Mutating a nanobody against a Margulisiibacteriota nucleotidyltransferase domain

The target is a polymerase beta nucleotidyltransferase domain-containing protein from an unclassified member of Candidatus Margulisiibacteriota.

Target sequence: MTRQQYLEIIKNKIKKYNVLSVYIFGSYAKGTDQENSDIDLLMILDDDQQTEQVVNALSIELFPREYPIDILAYTRNQIKSKLKWNTFFQSIKKEGILIYGQDVIRVD

Starting nanobody, numbered sequentially along the chain: QVQLVESGGGLVQAGGSLRLSCAASGFTSGILIMAWYRQAPGKEREWVAAITYLVGEIKYADSVKGRFTISRDNAKNTVYLQMNSLKPEDTAVYYCYVESGRSYWGQGTQVTVSA

In silico complex, binder last:
Amino acid sequence: MTRQQYLEIIKNKIKKYNVLSVYIFGSYAKGTDQENSDIDLLMILDDDQQTEQVVNALSIELFPREYPIDILAYTRNQIKSKLKWNTFFQSIKKEGILIYGQDVIRVD
Amino acid sequence: QVQLVESGGGLVQAGGSLRLSCAASGFTSGILIMAWYRQAPGKEREWVAAITYLVGEIKYADSVKGRFTISRDNAKNTVYLQMNSLKPEDTAVYYCYVESGRSYWGQGTQVTVSA
């Protein structure tokens, strides 16, 4: 299975969690992923959702892994401060690829 | 130093039971998944059961559903596999697997099920 085919599977499984948005970041988003096969995901949830529960449910649903996956999850309120002050999240804002939902990190 | 220490393997007759344990230590980042894989001689390593660390969501391979039970004790960072109604085809080296940013593997414990 190719990484692109695997991403389509992930996109379909994300739908049932009703999260606000999901981005790919890291080397794949930058086009430099030949050295690192990881799929790096940032999930943005509504403020009333439980990030740990959603991450755990998605993570077990995607087990076993076809490719290594790293999942970061934050509510809209939690990510707001990080986007303002944290250079790591600012790089995701600049270079992240939206794969599901609304673009909530580039809305000012 | 990350360490995964399996125990509980051995020789058992078909229809019998074994309980495997894996004690995880040295993790500085959060554990996401704890799991068991197995590898029979000449076969590819295959997953058996997985459990998420915090919430306890569980998944089983079809070949073991209803016979094996995965559980964990987060206070001890230990994952268990209760194996009941064992069959000769369950004979394999069983590996502990932990996902915490990276994948970590134990050295394995031999399970042998005699007819």

Every structure and binding change here is a computer prediction, with nothing measured in the lab.

1. With the starting nanobody as the reference, the first design makes the CDR2 mutation K59→Y. The lysine lies against the target's I60 and hydrogen-bonds to the backbone of its F63. Predicted binding is sharply reduced, and no reliable pose emerges. A rigid ring probably cannot copy a flexible chain that covers a hydrophobic residue while reaching a backbone carbonyl. K59 stays.

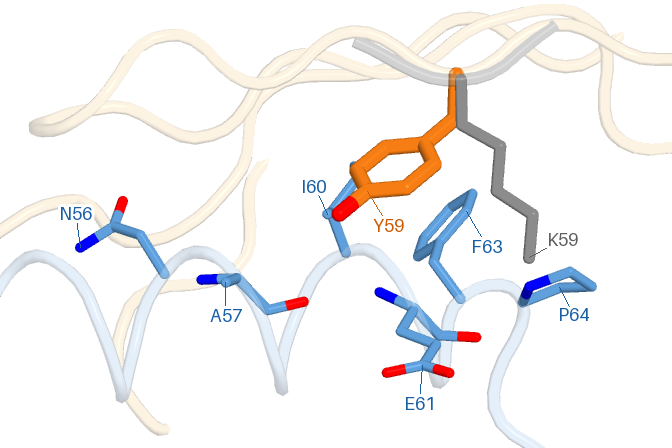
K59→Y laid onto the reference pose near the target's I60 and F63, with the old side chain gray, the new one orange and target residues blue. Only one of the repeated predictions is pictured each time, with dashes for its possible hydrogen bonds; the text follows the consensus of the predictions, so the two can differ.

2. S100→A and G101→S change neighboring CDR3 residues, neither in steady contact with the target. The predicted effect is negative, and the binder's placement becomes uncertain. Contacts do not explain this, though the loop may need glycine's backbone freedom. Both mutations are dropped.

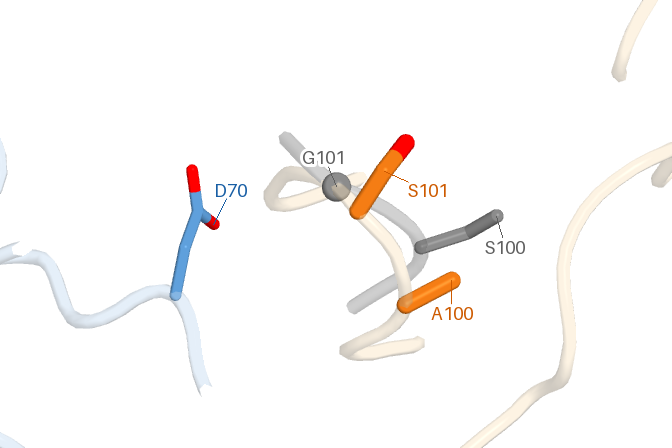
S100→A and G101→S, shown with the target's D70.

3. T52→L replaces a CDR2 threonine that hydrogen-bonds to the target's N56 and rests against both N56 and I60. The design is predicted to bind far worse, with no dependable pose. Leucine lacks the hydroxyl and is larger, so it may not fit so close to the target's helix. The reference is kept.

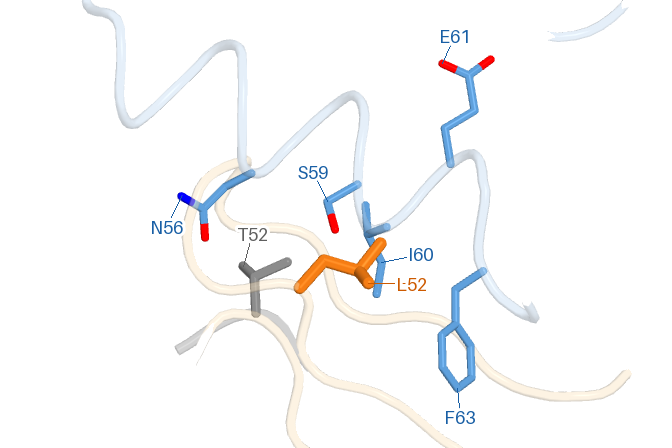
T52→L overlaid on the reference pose, with the target's N56, S59 and I60.

4. A35→P alters a CDR1 alanine that touches the target's F63. The mutation is predicted to destabilize the complex, leaving no trustworthy pose. Proline restricts the backbone and has no amide hydrogen, so it may distort the surface that receives the phenylalanine. A35 remains.

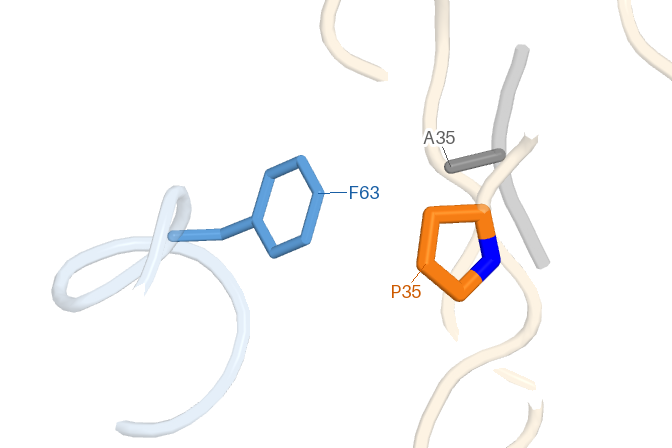
A35→P beside the target's F63.

5. L32→A and T52→G shorten a CDR1 leucine that contacts the target's S59 and the threonine that bonds to its N56. Predicted binding is essentially unchanged. Both new residues only graze the target, and some contact with its Q53 and I60 is lost, but the backbones of binder Y53 and L54 now hydrogen-bond to N56. These bonds may compensate for the missing hydroxyl, which suggests that bulk was leucine's main problem at position 52. Neither mutation is carried forward.

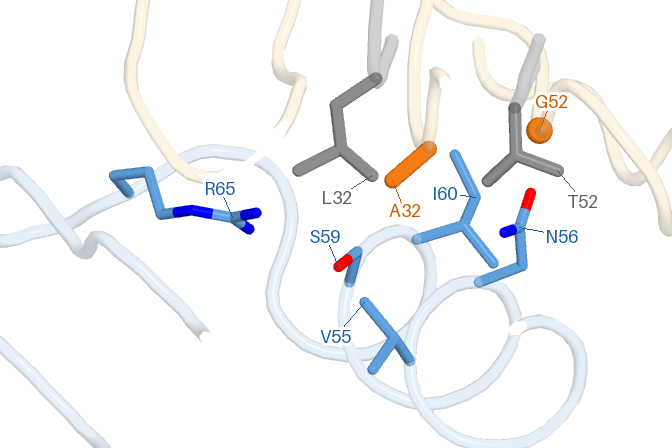
L32→A and T52→G, with target residues including N56, S59 and I60.

6. L32→F and V55→I enlarge the leucine on the target's S59 and a CDR2 valine that meets its Q53 and N56. This design is predicted to bind worse. Binder F32 only brushes N56, and I55 has no steady partner. The ring may be a poor fit that shifts the loops, but the pair cannot show which mutation is responsible. The reference stands.

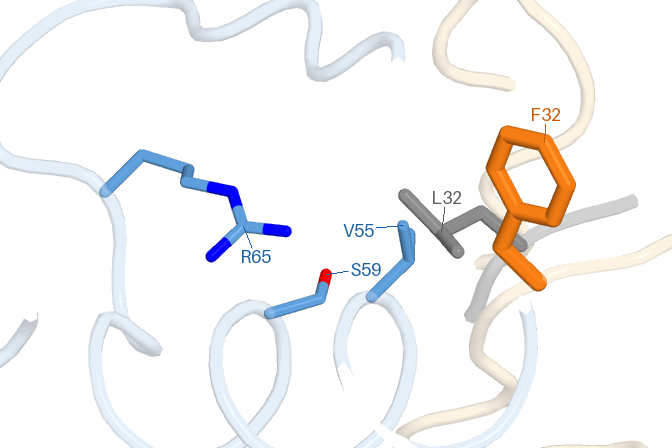
L32→F near the target's V55, S59 and R65.

7. Y53→L and E57→L are both in CDR2, where the tyrosine makes only glancing contact with the target's N56 and the glutamate lies against its I60. Predicted binding is improved. Binder L53 remains peripheral, while L57 spreads across the target's N56, A57 and I60. Replacing a charge with a greasy side chain plausibly suits this largely nonpolar patch, although neither mutation is tested alone. This design becomes the reference.

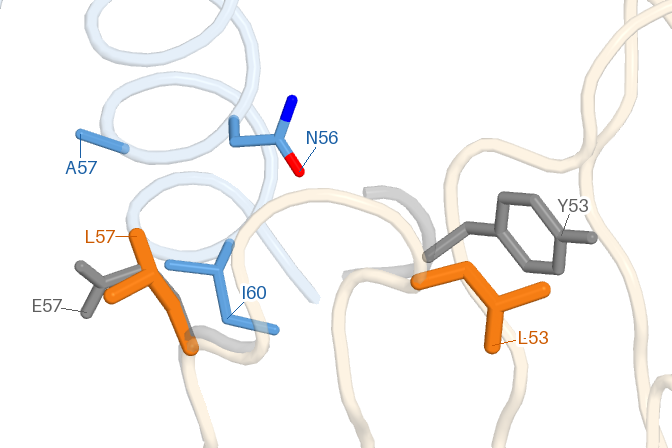
Y53→L and E57→L, with the target's N56, A57 and I60.

8. L57→W puts a large aromatic in place of the leucine covering the target's N56, A57 and I60. The predicted effect is negative. Tryptophan touches the same residues, so the contacts offer no clear explanation. Perhaps its flat ring follows the helix surface less well than a branched chain does. L57 is retained.

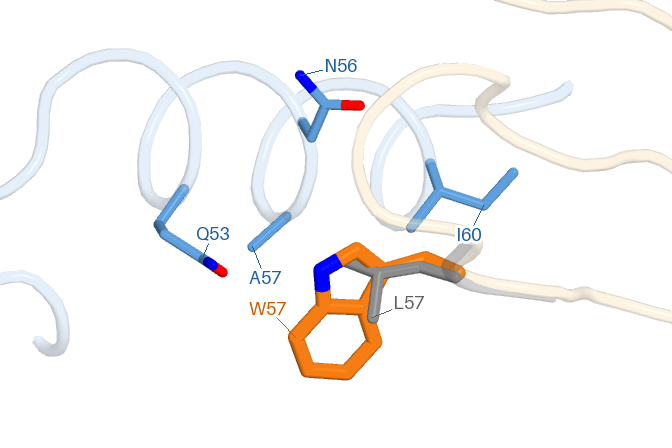
L57→W, with the target's Q53, N56, A57 and I60.

9. I33→Y changes a CDR1 residue touching the target's S59 and F63, and Y97→W changes a CDR3 residue also touching F63. Together they are predicted to destabilize the complex. Binder Y33 gains a hydrogen bond to S59 but leaves F63. W97 still meets F63, while binder Y37 loses it and L32 loses S59. The larger rings seem to disturb the fit around the phenylalanine, at a cost the new bond does not repay. Both are discarded.

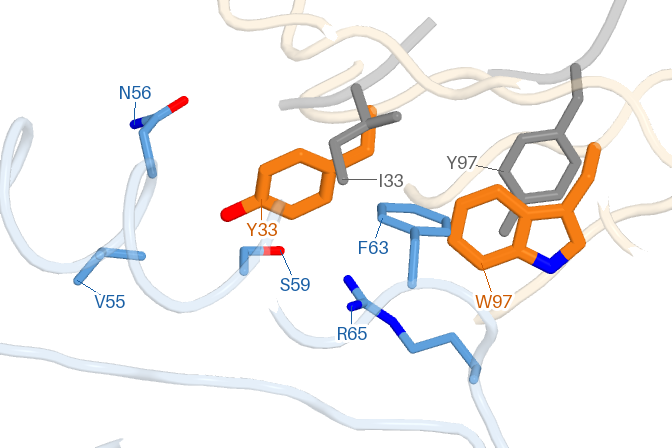
I33→Y and Y97→W, with target residues including S59 and F63.

10. L54→P and V55→L modify CDR2, where the leucine skims the target's E52 and N56 and the valine contacts its Q53 and N56. The design is predicted to bind better. Binder P54 touches lightly, L55 keeps the valine's partners, and the backbones of L53 and L55 now hydrogen-bond to N56. Binder E99 also settles against the target's R65, though K59 loses a bond to the backbone of target E61. The pair may shape the loop so that its backbone faces N56, and it enters the reference.

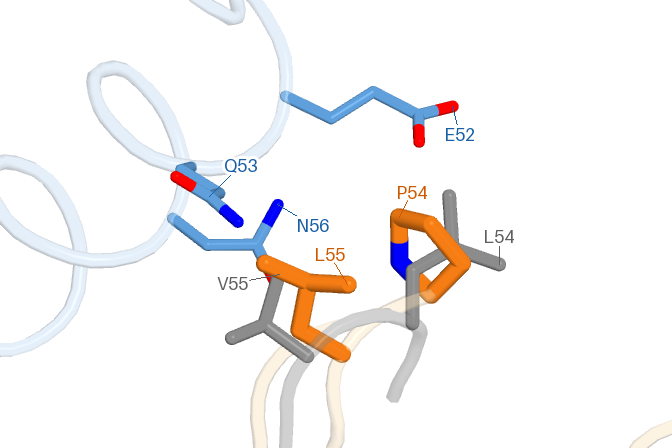
L54→P and V55→L, with the target's E52, Q53 and N56.

11. L55→I swaps isomers at a residue that contacts the target's Q53 and N56 and bonds to N56 through its backbone. Predicted binding is improved. Isoleucine keeps these interactions and also reaches the target's E52, while binder E99 fits less closely against R65. Branching nearer the backbone may suit this loop shape. Isoleucine also appeared here in design 6, so that loss probably reflects L32→F or the earlier loop sequence. I55 joins the reference.

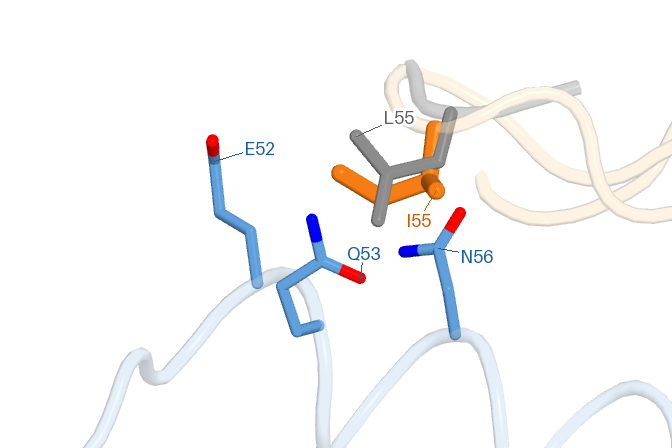
L55→I alongside the target's E52, Q53 and N56.

12. A50→M and T52→M lengthen two CDR2 residues, the alanine touching the target's F63 and the threonine touching its N56 and I60. Predicted binding is greatly reduced, and the complex has no reliable arrangement. Crowding is the likely cause, as with leucine at position 52, though the share due to position 50 is unknown. The reference is unchanged.

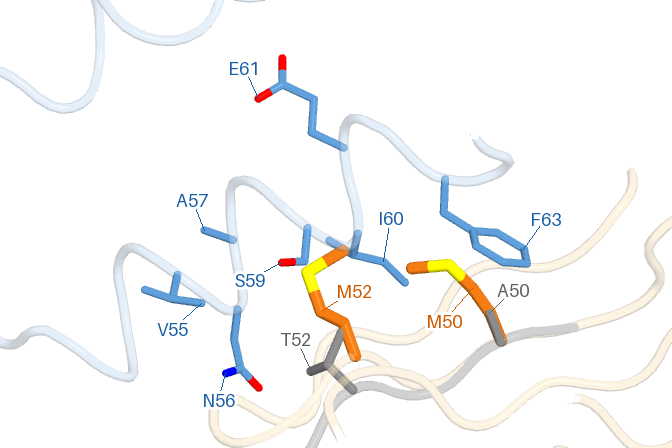
A50→M and T52→M laid onto the reference pose, with target residues including N56, I60 and F63.

13. L32→K and P54→K add positive charges where the leucine meets the target's S59 and the proline now rests on its E52. The predicted effect is about neutral. Binder K32 forms a salt bridge with the target's D70 and a hydrogen bond to the backbone of its I71, K54 stays against E52, and new contacts appear with target I60 and R65. However, binder L53 and I55 lose their backbone bonds to N56, and Y37 leaves F63. Gains and losses appear to cancel, and the lysines are not kept.

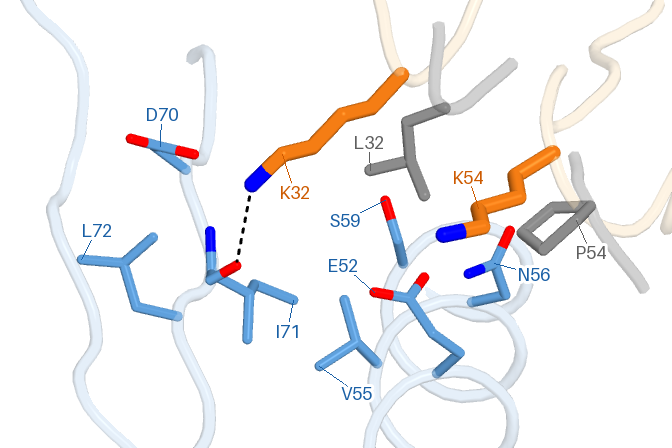
L32→K and P54→K, with target residues including E52, S59, D70 and I71.

14. T52→L and G56→Y replace the threonine bonded to the target's N56 and a CDR2 glycine that scarcely reaches that same residue. The design is predicted to bind much worse and has no convincing pose. T52→L had a similar effect alone in design 3, so this says little about the tyrosine. Neither is adopted.

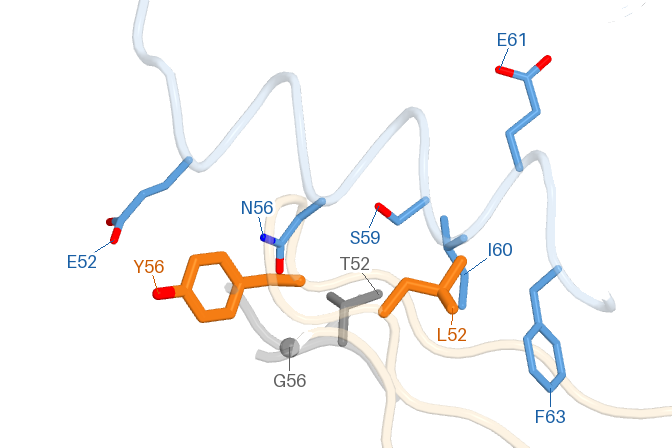
T52→L and G56→Y overlaid on the reference pose, with target residues including N56 and I60.

15. L32→F and G56→A change the leucine on the target's S59 and the glycine at the edge of its N56. Predicted binding is reduced. Neither new residue holds a steady contact. Binder T52 and L53 lose their hydrogen bonds to N56 and P54 leaves the target's E52, although E99 fits more closely against R65. CDR2 may need glycine to turn, but F32 is also shared with design 6 and could be responsible. The reference stays.

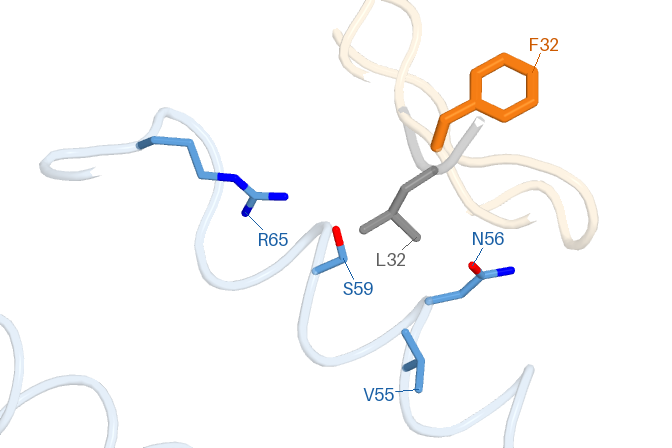
L32→F, with the target's V55, N56, S59 and R65.

16. G56→P and L57→P replace that glycine and the leucine lying across the target's N56, A57 and I60. The pair is predicted to destabilize the complex severely. Binder P56 has no steady contact, and P57 no longer reaches A57. Binder T52 loses its bond to N56, I33 leaves the target's S59, and I55 leaves its E52. Consecutive prolines probably force CDR2 out of shape, and they are not carried forward.

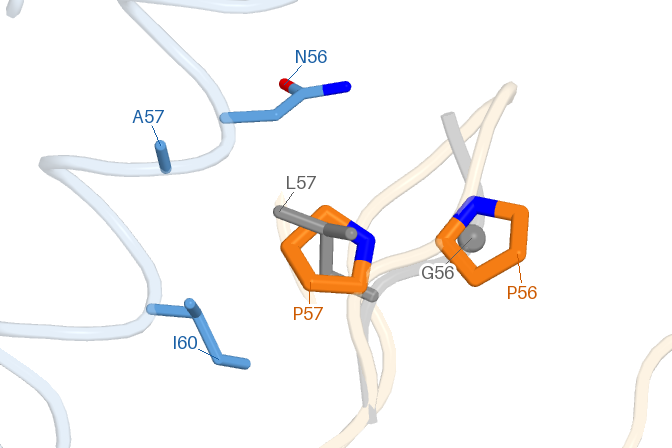
G56→P and L57→P, with the target's N56, A57 and I60.

The best overall is design 11, which differs from the start by Y53→L, L54→P, V55→I and E57→L, all in CDR2. It is predicted to bind far better than the starting nanobody, with a confidently modelled interface.

Final sequence: QVQLVESGGGLVQAGGSLRLSCAASGFTSGILIMAWYRQAPGKEREWVAAITLPIGLIKYADSVKGRFTISRDNAKNTVYLQMNSLKPEDTAVYYCYVESGRSYWGQGTQVTVSA

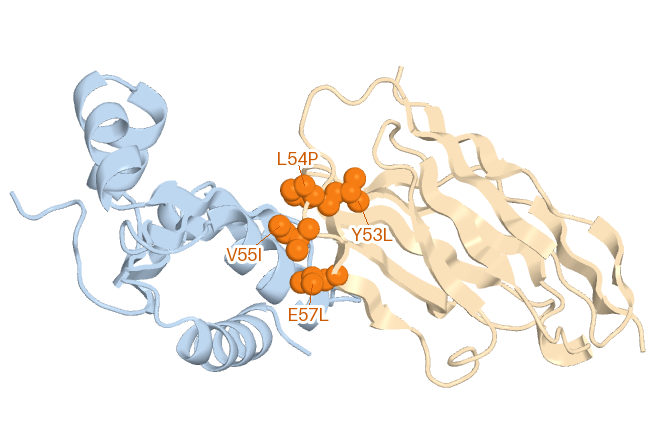
The final complex, with the target pale blue, the binder pale orange and the side chains that differ from the start as orange spheres.

The predictions favor a binder that cradles the target's F63 and lays CDR2 along the helical stretch from E52 to I60. Around F63, they favor the existing mix of small and hydrophobic binder residues: I33, A35, Y37, W47, A50 and Y97. At the edges, binder L32 meets the target's S59, E99 forms a salt bridge with its R65, and K59 covers its I60 while bonding to the target backbone.

Along the helix, the target's N56 is the main hydrogen-bond partner, engaged by binder T52 and the backbones of L53 and I55. The favored loop has a small residue at 52, proline at 54, isoleucine at 55, glycine at 56 and a medium-sized aliphatic residue at 57 to cover the target's A57 and I60.

On the binder, the predictions argue against bulk at 52, aromatics at 57 or 59, and proline at 35. With less certainty, because the mutations came in pairs, they also disfavor phenylalanine at 32, larger residues around the target's F63, and the loss of G56 or G101. New polar contacts bring no predicted gain here when they come at the expense of the fit around the target's N56 and F63.